Covering a helix-and-loop surface of glutathione peroxidase with a small binder

The binder covers a patch of glutathione peroxidase from Corynebacterium that is built from two helical stretches and the loops beside them. The patch mixes acidic side chains, a basic one, a proline and an aromatic ring, so a binder needs both charge and shape to suit it. Everything said here about structures and outcomes is computed, not measured, and whether any design really binds is unknown.

The target's sequence: MTDNIRNIPLTLNDGTETTLNEIAGDNAVLLVNTASQCGLTPQYEGLQNLQDTYGQRGLTVVGAPCNQFKGQEPGSDEEIRDFVCTRFNATFPLLSKLEVNGPGAHPLYKELTKVADSAGEAGDVAWNFEKFLITPSGAVAARIRPRTEPQEPEVTAAIDATLATS
The 69-residue binder that serves as the first parent sequence: MEVSDLISEEEFKSLPKKKLRRMFYSRLHRKFMKNLDEELDGEKMSVIIPLLDKYLAEFDKVYDKEKNQ

A model of the two together, with the target as the first chain:
Amino acid sequence: MTDNIRNIPLTLNDGTETTLNEIAGDNAVLLVNTASQCGLTPQYEGLQNLQDTYGQRGLTVVGAPCNQFKGQEPGSDEEIRDFVCTRFNATFPLLSKLEVNGPGAHPLYKELTKVADSAGEAGDVAWNFEKFLITPSGAVAARIRPRTEPQEPEVTAAIDATLATS
Amino acid sequence: MEVSDLISEEEFKSLPKKKLRRMFYSRLHRKFMKNLDEELDGEKMSVIIPLLDKYLAEFDKVYDKEKNQ
């Protein structure tokens, strides 16, 4: 058990070993498990728009590619990076492909899935593009389910509130 | 499908290429999924991605043509 989930070891898409604290500094993090071949893949546009809007105000978006939902992220880390860059011109970091559910779940997601959403539901990640808003101190300010678009008021209000308290 | 079906003239004039391009791709993708009226697994999506890429290449051609005039 770690004292701060922002110090759990991670691997970036390019193989660099890191942590959320190293990726984001003092910024809040919007962590999203992603896929390239999902009906929700257009959410990458909204995620980049959040990065553009909030980046200078203390938000870092981080994508966590995951193939556990209908095999919708089958590519290599290189293929995933190429896809996201060439279609969405995304500037936020991607992690190396990881698991979010099950016995092989990344230690970060083993901690995150203990946190309930606004309806009081914790547990497994429900689908691609589930979102966790993590404060600079390492608390989870919000868990937002897959079909909520990145720029919906629920999401921007949570970001605004988190950034106002830091 | 034409670029003007997915990107308005005002948007085209007022936004940078990188933003227009991801808007176009996003809207194209959403339109295709709505027209298919079904959820597709990764294997089936891999057949569709090349078609979406073809339309994205057409966006690039239209954008470059308008900027070179």

On the target, the helical part of the patch includes Pro42, Glu45, Gln48, Asn49, Asp52, Thr86, Arg87 and Phe88, and the loops add Gln37, Cys38, Gly39, Trp127 and Glu149. The binder lays its helix 2 across most of this. In the model, binder Arg22 packs against Glu45, Gln48 and Phe88 and forms a salt bridge with Asp52. Binder Arg30 pairs with Glu149, Tyr25 packs on Phe83, Arg87 and Phe88, and His29 lies over Gly39 and Pro42. From helix 3, binder Asp53 forms a salt bridge with target Arg87. Each design below is compared with the parent sequence of the moment, which changes only when a design is predicted to do better.

1. What happens to binding in the R22Y + I49V + D53A + L56V variant? It likely goes down, and by a large margin, so the parent sequence stays. In the parent, Arg22 holds Asp52 and Asp53 holds Arg87, while Ile49 and Leu56 only graze the target. For the variant, the model finds no placement it trusts, so no new contacts can be read. Losing two charged partners at once probably hurts, but the four substitutions cannot be told apart.

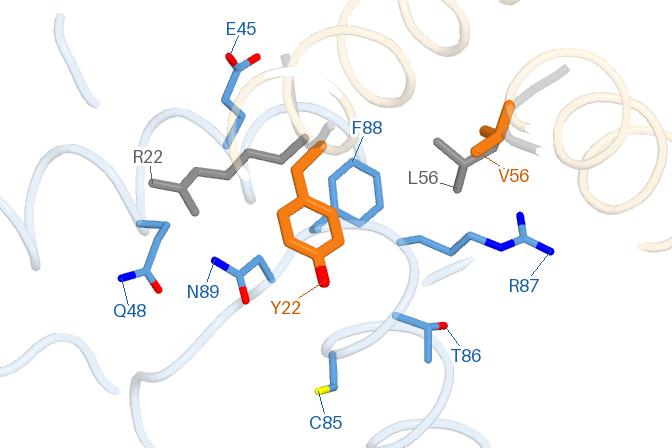
R22Y and L56V on the binder, near target residues Glu45, Gln48, Thr86, Arg87 and Phe88, with the old side chains in gray, the new ones in orange and the target's residues in blue. Dashes in these pictures mark polar contacts in a single prediction; the text goes by what most predictions agree on, which may be fewer bonds.

2. Assume R30Y were introduced. Is binding to the target predicted to drop? Yes, predicted to drop, and the parent sequence is kept. Arg30, on helix 2, packs on target Pro42 and forms a salt bridge with Glu149. Tyr30 keeps the proline and makes a hydrogen bond to Glu149, but it carries no charge, which is probably a poorer answer to an acid. Elsewhere, binder Arg22 gains a hydrogen bond to Asn49 and binder Glu39 loses its packing on Trp127.

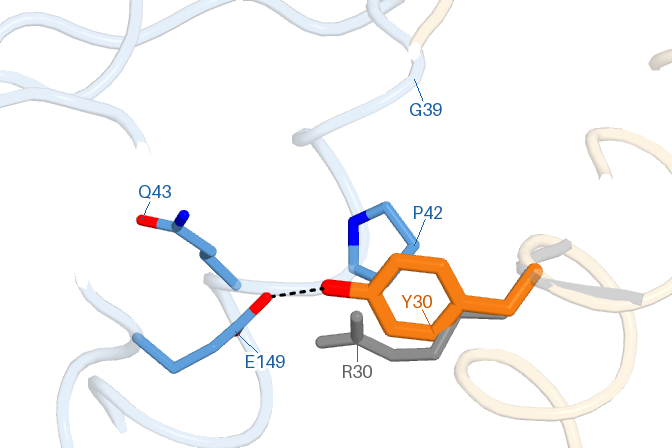
R30Y on the binder, with target residues Gly39, Pro42, Gln43 and Glu149.

3. Will K19R + E66I let the binder engage the target more strongly? Yes, more strongly, by the model's prediction, and this design becomes the parent sequence. Residue 19, on helix 2, only brushes target Asn49, before and after. Residue 66, on helix 3, has no lasting contact in either form. The one visible gain is a hydrogen bond from the unchanged Arg22 to Asn49. That may contribute, but the contacts do not show which substitution matters.

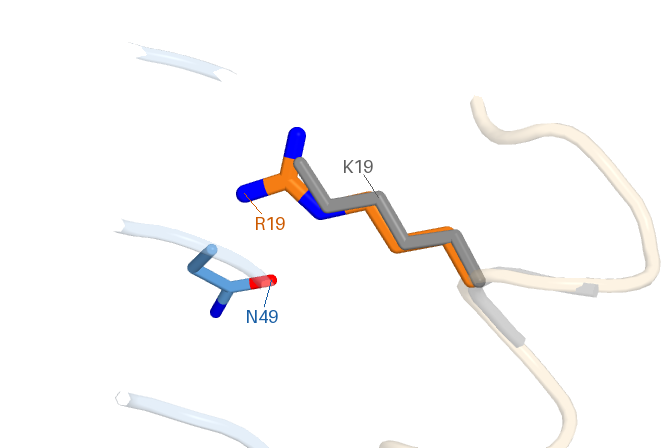
K19R on the binder, with target residue Asn49.

4. What happens to binding in the S26A + E39Q + L40E + D41A variant? It likely goes up, and the variant is the next parent sequence. Ser26 packs on target Pro42 and Glu45 and hydrogen-bonds to Glu45; Ala26 keeps only the packing. At the start of helix 3, Glu39 gives up its hydrogen bonds to Gln72 and the backbone of Gly39, along with its packing on Trp127, and Gln39 merely skims Lys70. Residue 40 loses a backbone hydrogen bond to Gln72, and residue 41 has only slight contact either way. Binder Glu38 now packs on Trp127. More is lost than gained, so the contacts do not explain the improvement, and no single substitution can claim it.

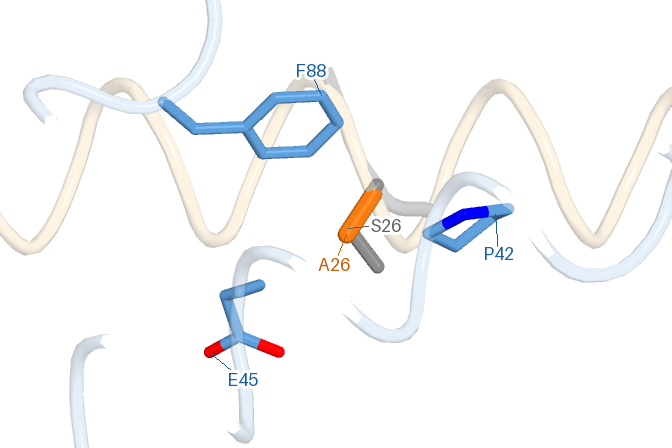
S26A on the binder, with target residues Pro42, Glu45 and Phe88.

5. Assume R22H + R30D were introduced. Is binding to the target predicted to drop? Yes, predicted to drop steeply, and the parent sequence is unchanged. Both arginines sit on helix 2 and face acids: Arg22 meets Asp52, and Arg30 meets Glu149. The model cannot place the variant reliably, so its contacts are unknown. Asp30 would bring a negative charge towards Glu149, a likely source of repulsion, though the share owed to each substitution stays open.

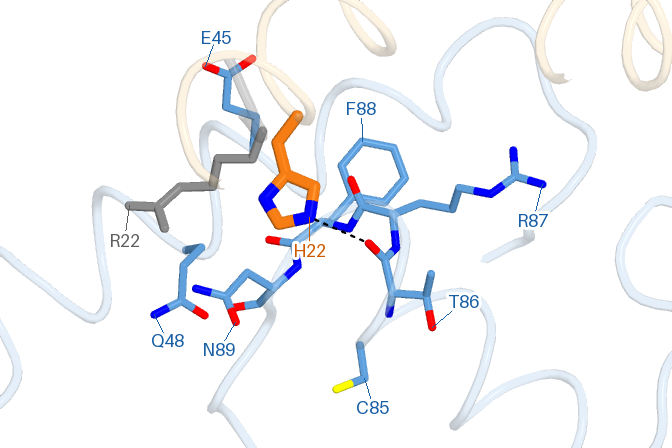
R22H on the binder, with target residues Glu45, Gln48, Thr86, Arg87, Phe88 and Asn89 among those drawn.

6. Will R19F + R22L let the binder engage the target more strongly? No, far less strongly, according to the prediction, and the parent sequence stands. Arg19 only touches Asn49 lightly, whereas Arg22 packs on Glu45, Gln48 and Phe88, hydrogen-bonds to Asn49 and forms a salt bridge with Asp52. No dependable pose emerges for the pair. Leucine could still pack on Phe88 but has no charge to offer Asp52, which probably counts against it; the part played by Phe19 is not isolated.

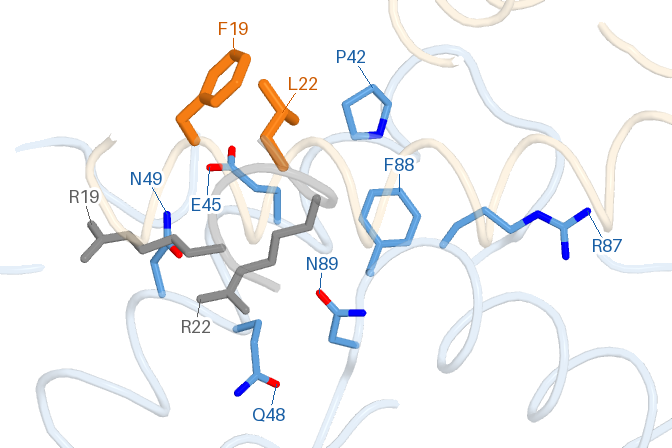
R22L and R19F laid onto the earlier design's pose, with target residues Glu45, Gln48, Asn49 and Phe88 among those drawn.

7. What happens to binding in the R21N + E38Y variant? It likely goes down, and the parent sequence remains. Arg21, on helix 2, hydrogen-bonds to the backbone of target Thr86; Asn21 only grazes Arg87 and Asn89. Glu38 both packs on and hydrogen-bonds to Trp127, while Tyr38 packs on Gly39, Leu40 and Trp127, and binder Gln39 joins it on the tryptophan. Since packing near Trp127 grows, the loss may lie with the shorter Asn21, but the pair does not prove it.

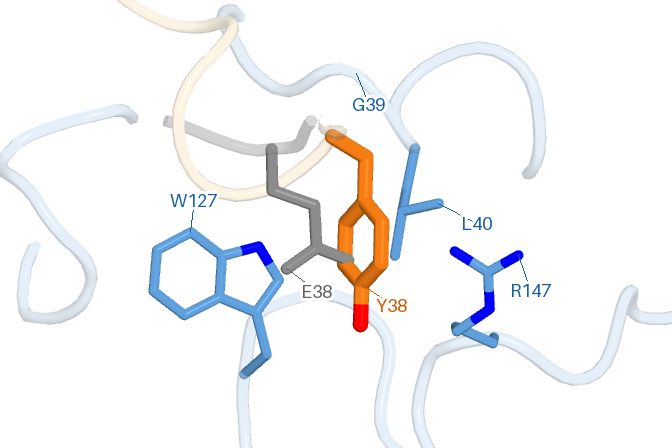
E38Y on the binder, with target residues Gly39, Leu40, Trp127 and Arg147.

8. Assume R21K + R30Y were introduced. Is binding to the target predicted to drop? Yes, a drop is predicted, and the parent sequence is retained. Lys21 keeps the positive charge of arginine but loses the hydrogen bond to the backbone of Thr86 and finds no stable partner. Tyr30 again packs on Pro42 and swaps the salt bridge with Glu149 for a hydrogen bond. R30Y alone was predicted to weaken an earlier parent, so it may account for much of this result; the cost of R21K is unclear.

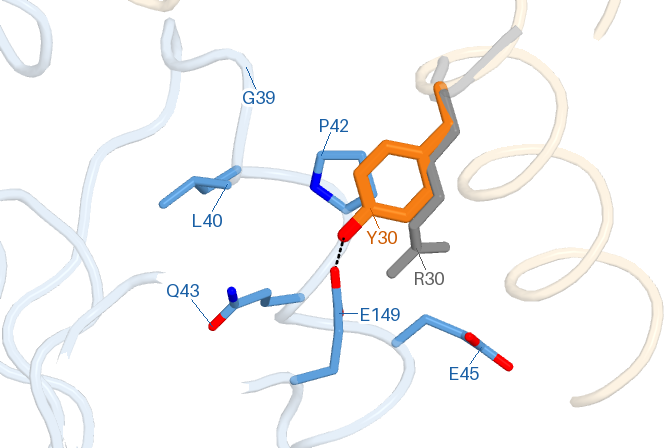
R30Y on the binder, with target residues Pro42, Gln43, Glu45 and Glu149 among those drawn.

9. Will A26G + E38M let the binder engage the target more strongly? No, the model expects much weaker binding, and the parent sequence holds. Ala26 packs on target Pro42 and Glu45, but Gly26, with no side chain, makes only faint contact with them and with Phe88. Met38 still packs on Trp127 without the hydrogen bond that Glu38 made. Binder Met23 now packs on Glu45. Lost packing at residue 26 is a plausible cause, though the two substitutions came together.

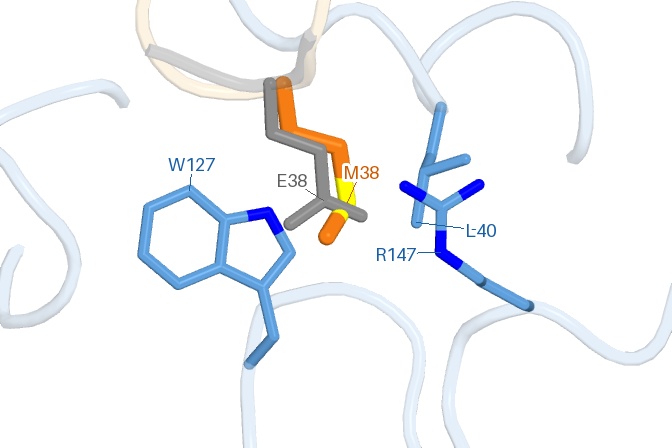
E38M on the binder, with target residues Leu40, Trp127 and Arg147.

10. What happens to binding in the E38K + A41E variant? It likely stays put, and the parent sequence is not replaced. Lys38 gives up the packing and hydrogen bond to Trp127 and lies near target Arg147, a like charge. Glu41 touches Gly39 as lightly as Ala41 did. On paper the lysine looks unfavorable, yet no net cost is predicted, so this edge of the interface seems tolerant, at least for this pair.

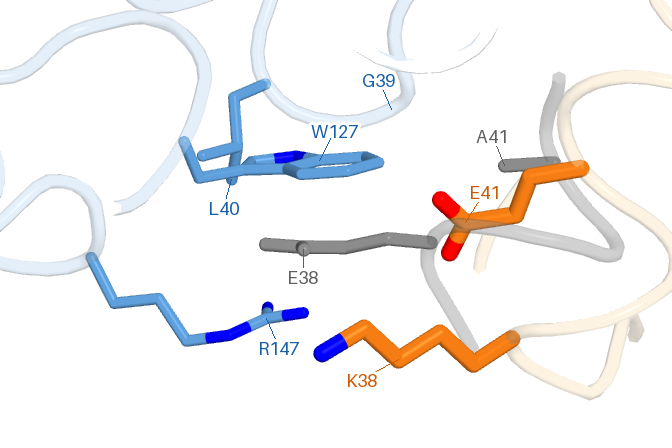
E38K and A41E on the binder, with target residues Gly39, Leu40, Trp127 and Arg147.

11. Assume D53Q were introduced. Is binding to the target predicted to drop? Yes, predicted to drop, and the parent sequence carries on. Asp53, on helix 3, forms a salt bridge with target Arg87. Gln53 packs on that arginine and hydrogen-bonds to it, and binder Tyr25 adds a hydrogen bond of its own. As this is the only substitution, the loss belongs to it: a neutral side chain is probably a weaker partner for Arg87 than an acid.

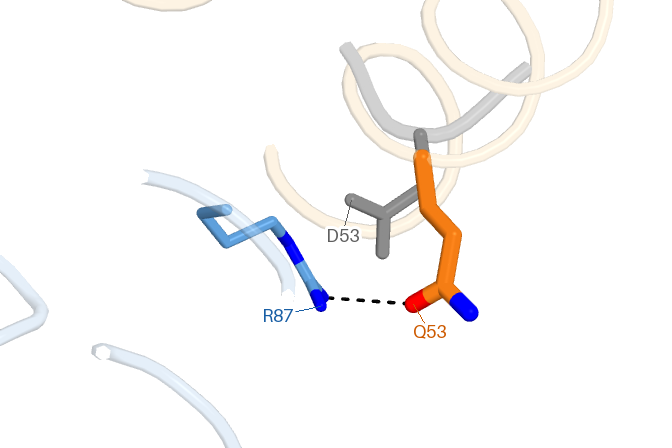
D53Q on the binder, with target residue Arg87.

12. Will R19E + M23E + A26I + H29W let the binder engage the target more strongly? No, much less strongly, the model predicts, so the parent sequence persists. Glu19 barely meets Asn89, and Glu23 sits close to target Glu45, where like charges probably repel. Ile26 trades Pro42 for Phe88 while staying on Glu45. Trp29 packs on Thr41, Pro42, Phe83 and Phe88 but leaves Gly39. Binder Arg22 shifts its salt bridge from Asp52 to Glu45, loses Gln48 and its hydrogen bond to Asn49, and packs on Asn89, while Lys18 gains a backbone hydrogen bond to Asn89. The separate costs cannot be divided.

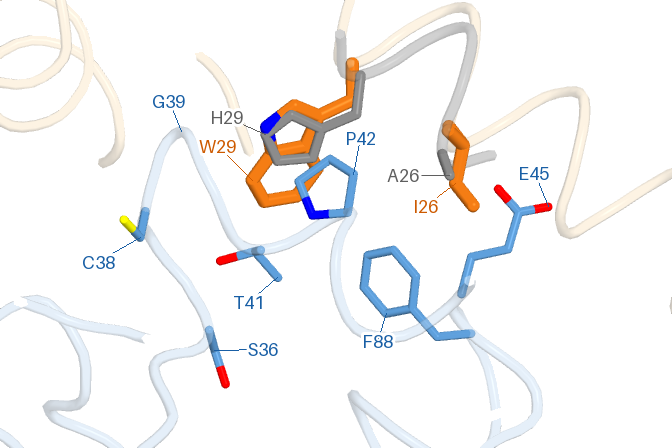
H29W and A26I on the binder, with target residues Gly39, Thr41, Pro42, Glu45 and Phe88 among those drawn.

13. What happens to binding in the P50K variant? It likely goes up, and this design takes over as the parent sequence. Residue 50 lies on helix 3, and neither proline nor lysine has a lasting contact with the target. The substitution stands alone, so the predicted gain is its own, but the contacts do not explain it. An effect on the binder itself is possible, though nothing here shows one.

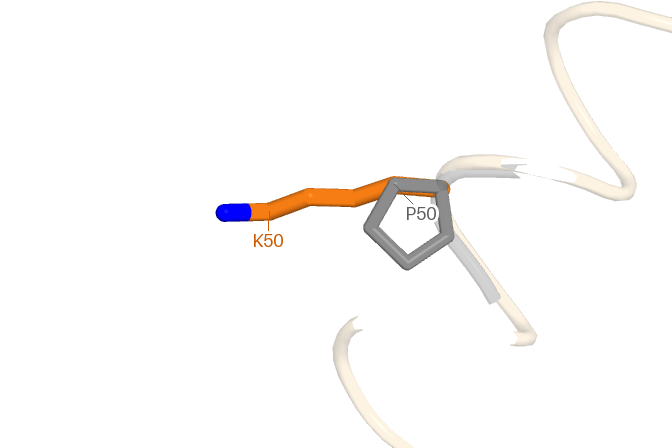
P50K on the binder, with no target residue close enough to be drawn.

14. Assume H29L were introduced. Is binding to the target predicted to drop? Yes, a large drop is predicted, and the parent sequence stays in place. His29, on helix 2, packs on target Gly39 and Pro42. Leu29 packs on Thr41 and Pro42 instead, and binder Met33 takes up the contact with Gly39. Leucine lacks histidine's polar, aromatic ring, which may matter here, but the change in contacts looks small beside the size of the loss.

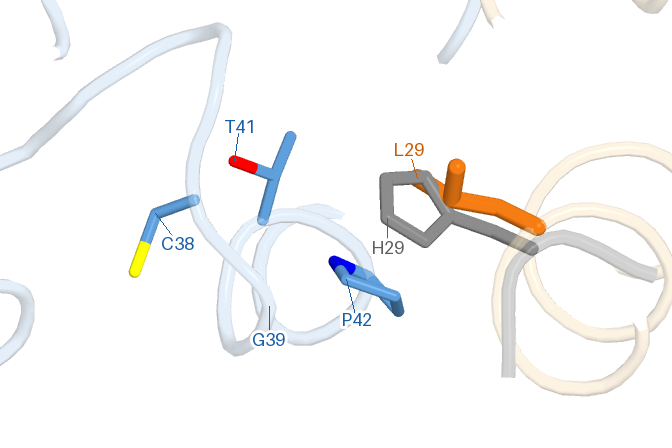
H29L on the binder, with target residues Cys38, Gly39, Thr41 and Pro42.

15. Will M23W + Y25A + M45H + I49N let the binder engage the target more strongly? No, it is expected to bind far less strongly, and the parent sequence survives. Trp23 packs on Glu45, which Met23 only skimmed. Ala25 still meets Arg87 and Phe88, but so small a side chain probably covers them less well than tyrosine. His45 adds a hydrogen bond to Gln37 but drops Cys38, and Asn49 hydrogen-bonds to Arg87. Among unchanged residues, Lys18 (through its backbone) and Arg22 gain hydrogen bonds to Asn89, and His29 exchanges Gly39 for the backbone of Cys38. New polar contacts do not rescue the design, and the blame remains shared.

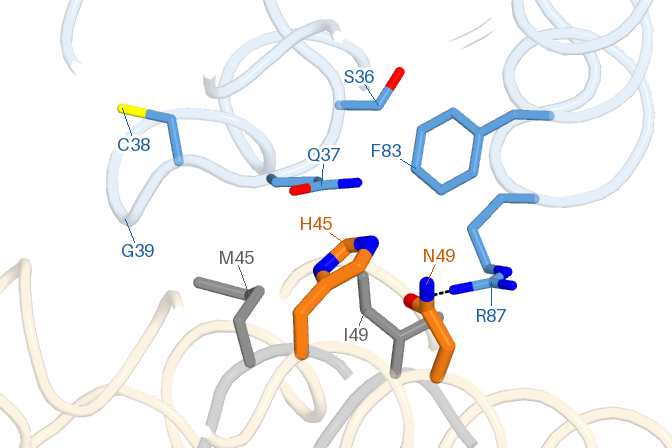
M45H and I49N on the binder, with target residues Ser36, Gln37, Cys38 and Arg87 among those drawn.

16. What happens to binding in the R19K + M23V variant? It likely goes down, and the parent sequence is kept as before. Lys19 brushes Asn49 just as Arg19 did. Val23 packs on target Glu45, where Met23 made only light contact. Nothing in these contacts accounts for the loss, and the pair alone does not say which substitution brings it.

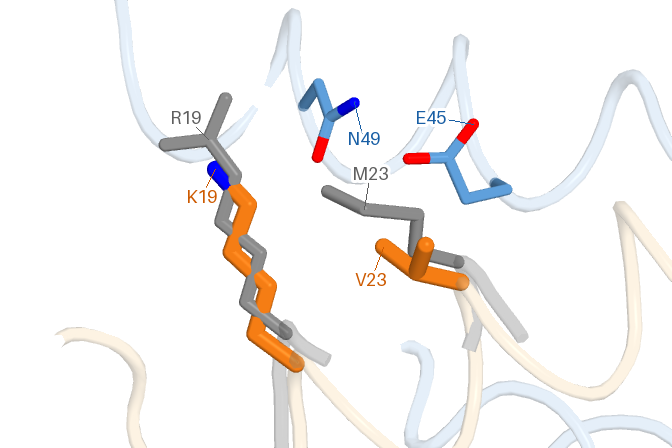
M23V and R19K on the binder, with target residues Glu45 and Asn49.

17. Assume R19Q + R22K + Y25L + R30E were introduced. Is binding to the target predicted to drop? Yes, predicted to drop by a wide margin, with the parent sequence unaltered. The parent uses Arg22 for Asp52 and its neighbors, Tyr25 for Arg87 and Phe88, and Arg30 for Pro42 and Glu149. The model offers no trustworthy pose for the variant. Glu30 would face Glu149 with a like charge, a probable penalty, but whether Lys22 could serve in place of arginine cannot be judged from this mixture.

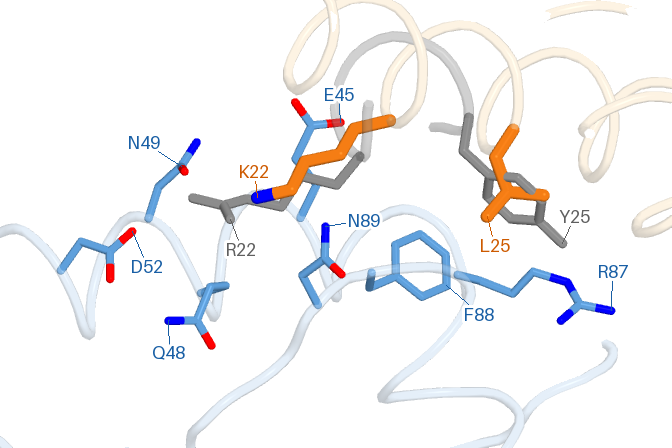
R22K and Y25L on the binder, with target residues Glu45, Gln48, Asp52, Arg87 and Phe88 among those drawn.

18. Will K18Y + R19K + R22I + D53N let the binder engage the target more strongly? No, far less strongly, the prediction says, and the parent sequence endures. Tyr18 packs on Asn89 as Lys18 did, and Lys19 lightly touches Asp52. Ile22 still packs on Glu45 and Phe88 but loses Gln48, Asn49 and the salt bridge with Asp52. Asn53 keeps a hydrogen bond to Arg87 in place of a salt bridge. His29, Met33 and Ile49 pick up contacts with the backbone of Cys38, Gly39 and Gln37 respectively. The loss of charge pairing is the likeliest reason, though four substitutions share the result.

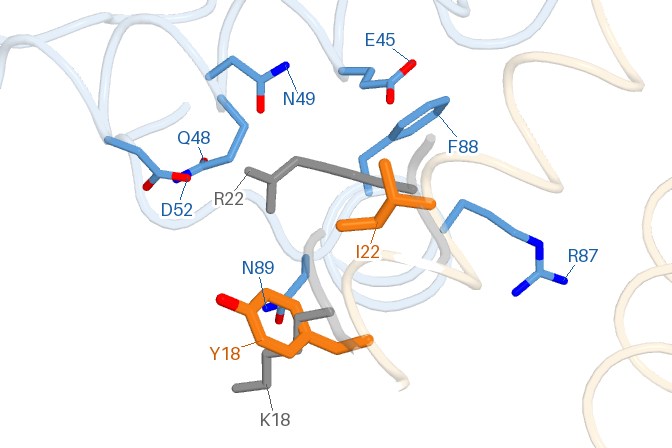
R22I and K18Y on the binder, with target residues Glu45, Gln48, Asn49, Asp52 and Phe88 among those drawn.

19. What happens to binding in the R19K variant? It likely stays put, and the parent sequence is not displaced. Arginine and lysine both carry a positive charge, and both only brush target Asn49, which fits an even result. The same substitution joined to M23V was predicted to weaken binding, so suspicion there now falls on the valine.

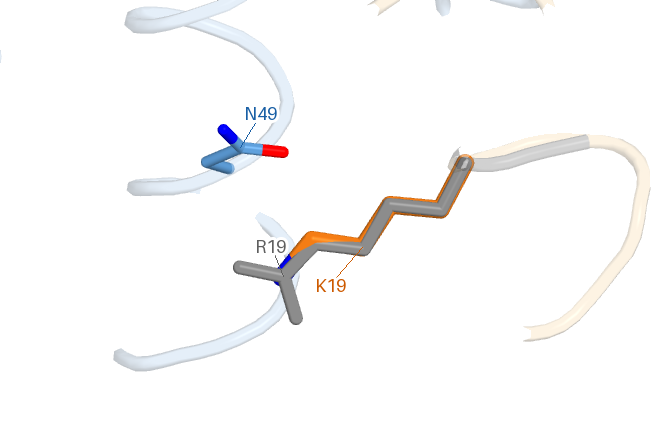
R19K on the binder, with target residue Asn49.

The best design overall is therefore the parent sequence that has stood since P50K. It differs from the first by K19R, E66I, S26A, E39Q, L40E, D41A and P50K, and it is predicted to bind far better than the starting binder.

The final binder: MEVSDLISEEEFKSLPKKRLRRMFYARLHRKFMKNLDEQEAGEKMSVIIKLLDKYLAEFDKVYDKIKNQ

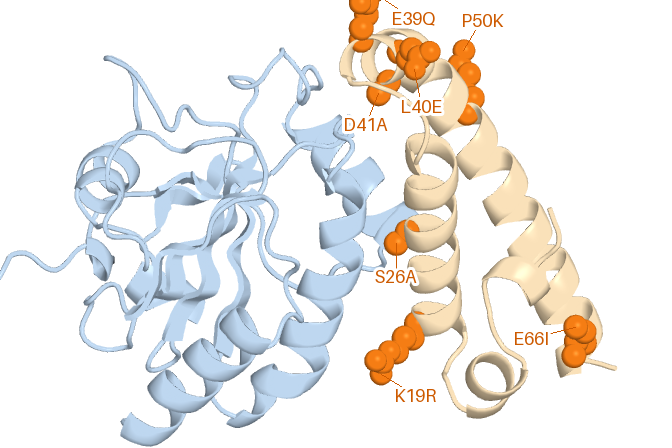
The whole final complex, with the target in pale blue, the binder in pale orange and the side chains that differ from the start as orange spheres.

What does this target want from a binder? The predictions favor a helix that brings positive charge to its acids. Arginine at binder position 22 serves Asp52 while packing on Glu45, Gln48 and Phe88; every replacement tried there fell far behind, though always alongside other substitutions. Arginine at position 30 suits Glu149 and Pro42. Tyrosine there is predicted to be weaker even on its own, and acids appear only in designs that fell much further. Arginine at position 21, bonded to the backbone of Thr86, is worth keeping, on thinner evidence.

Target Arg87 calls for the opposite charge. Aspartate at position 53 is favored, since glutamine alone is predicted to cost binding. Tyrosine at position 25 and histidine at position 29 cover the ground between. Leucine at 29 is a large predicted loss by itself, while the evidence at 25 comes only from mixtures. Position 26 seems to want something small that still packs: alanine belongs to an improved design, while glycine and isoleucine appear only in poor ones.

Other places are more forgiving. Position 19 accepts arginine or lysine, and position 38 tolerated lysine in one pair. The gain from lysine at position 50, away from the target, is a reminder that contacts do not account for everything. Above all, the predictions advise against removing the charges that face Asp52, Glu149 and Arg87, and against placing acids beside Glu45 or Glu149.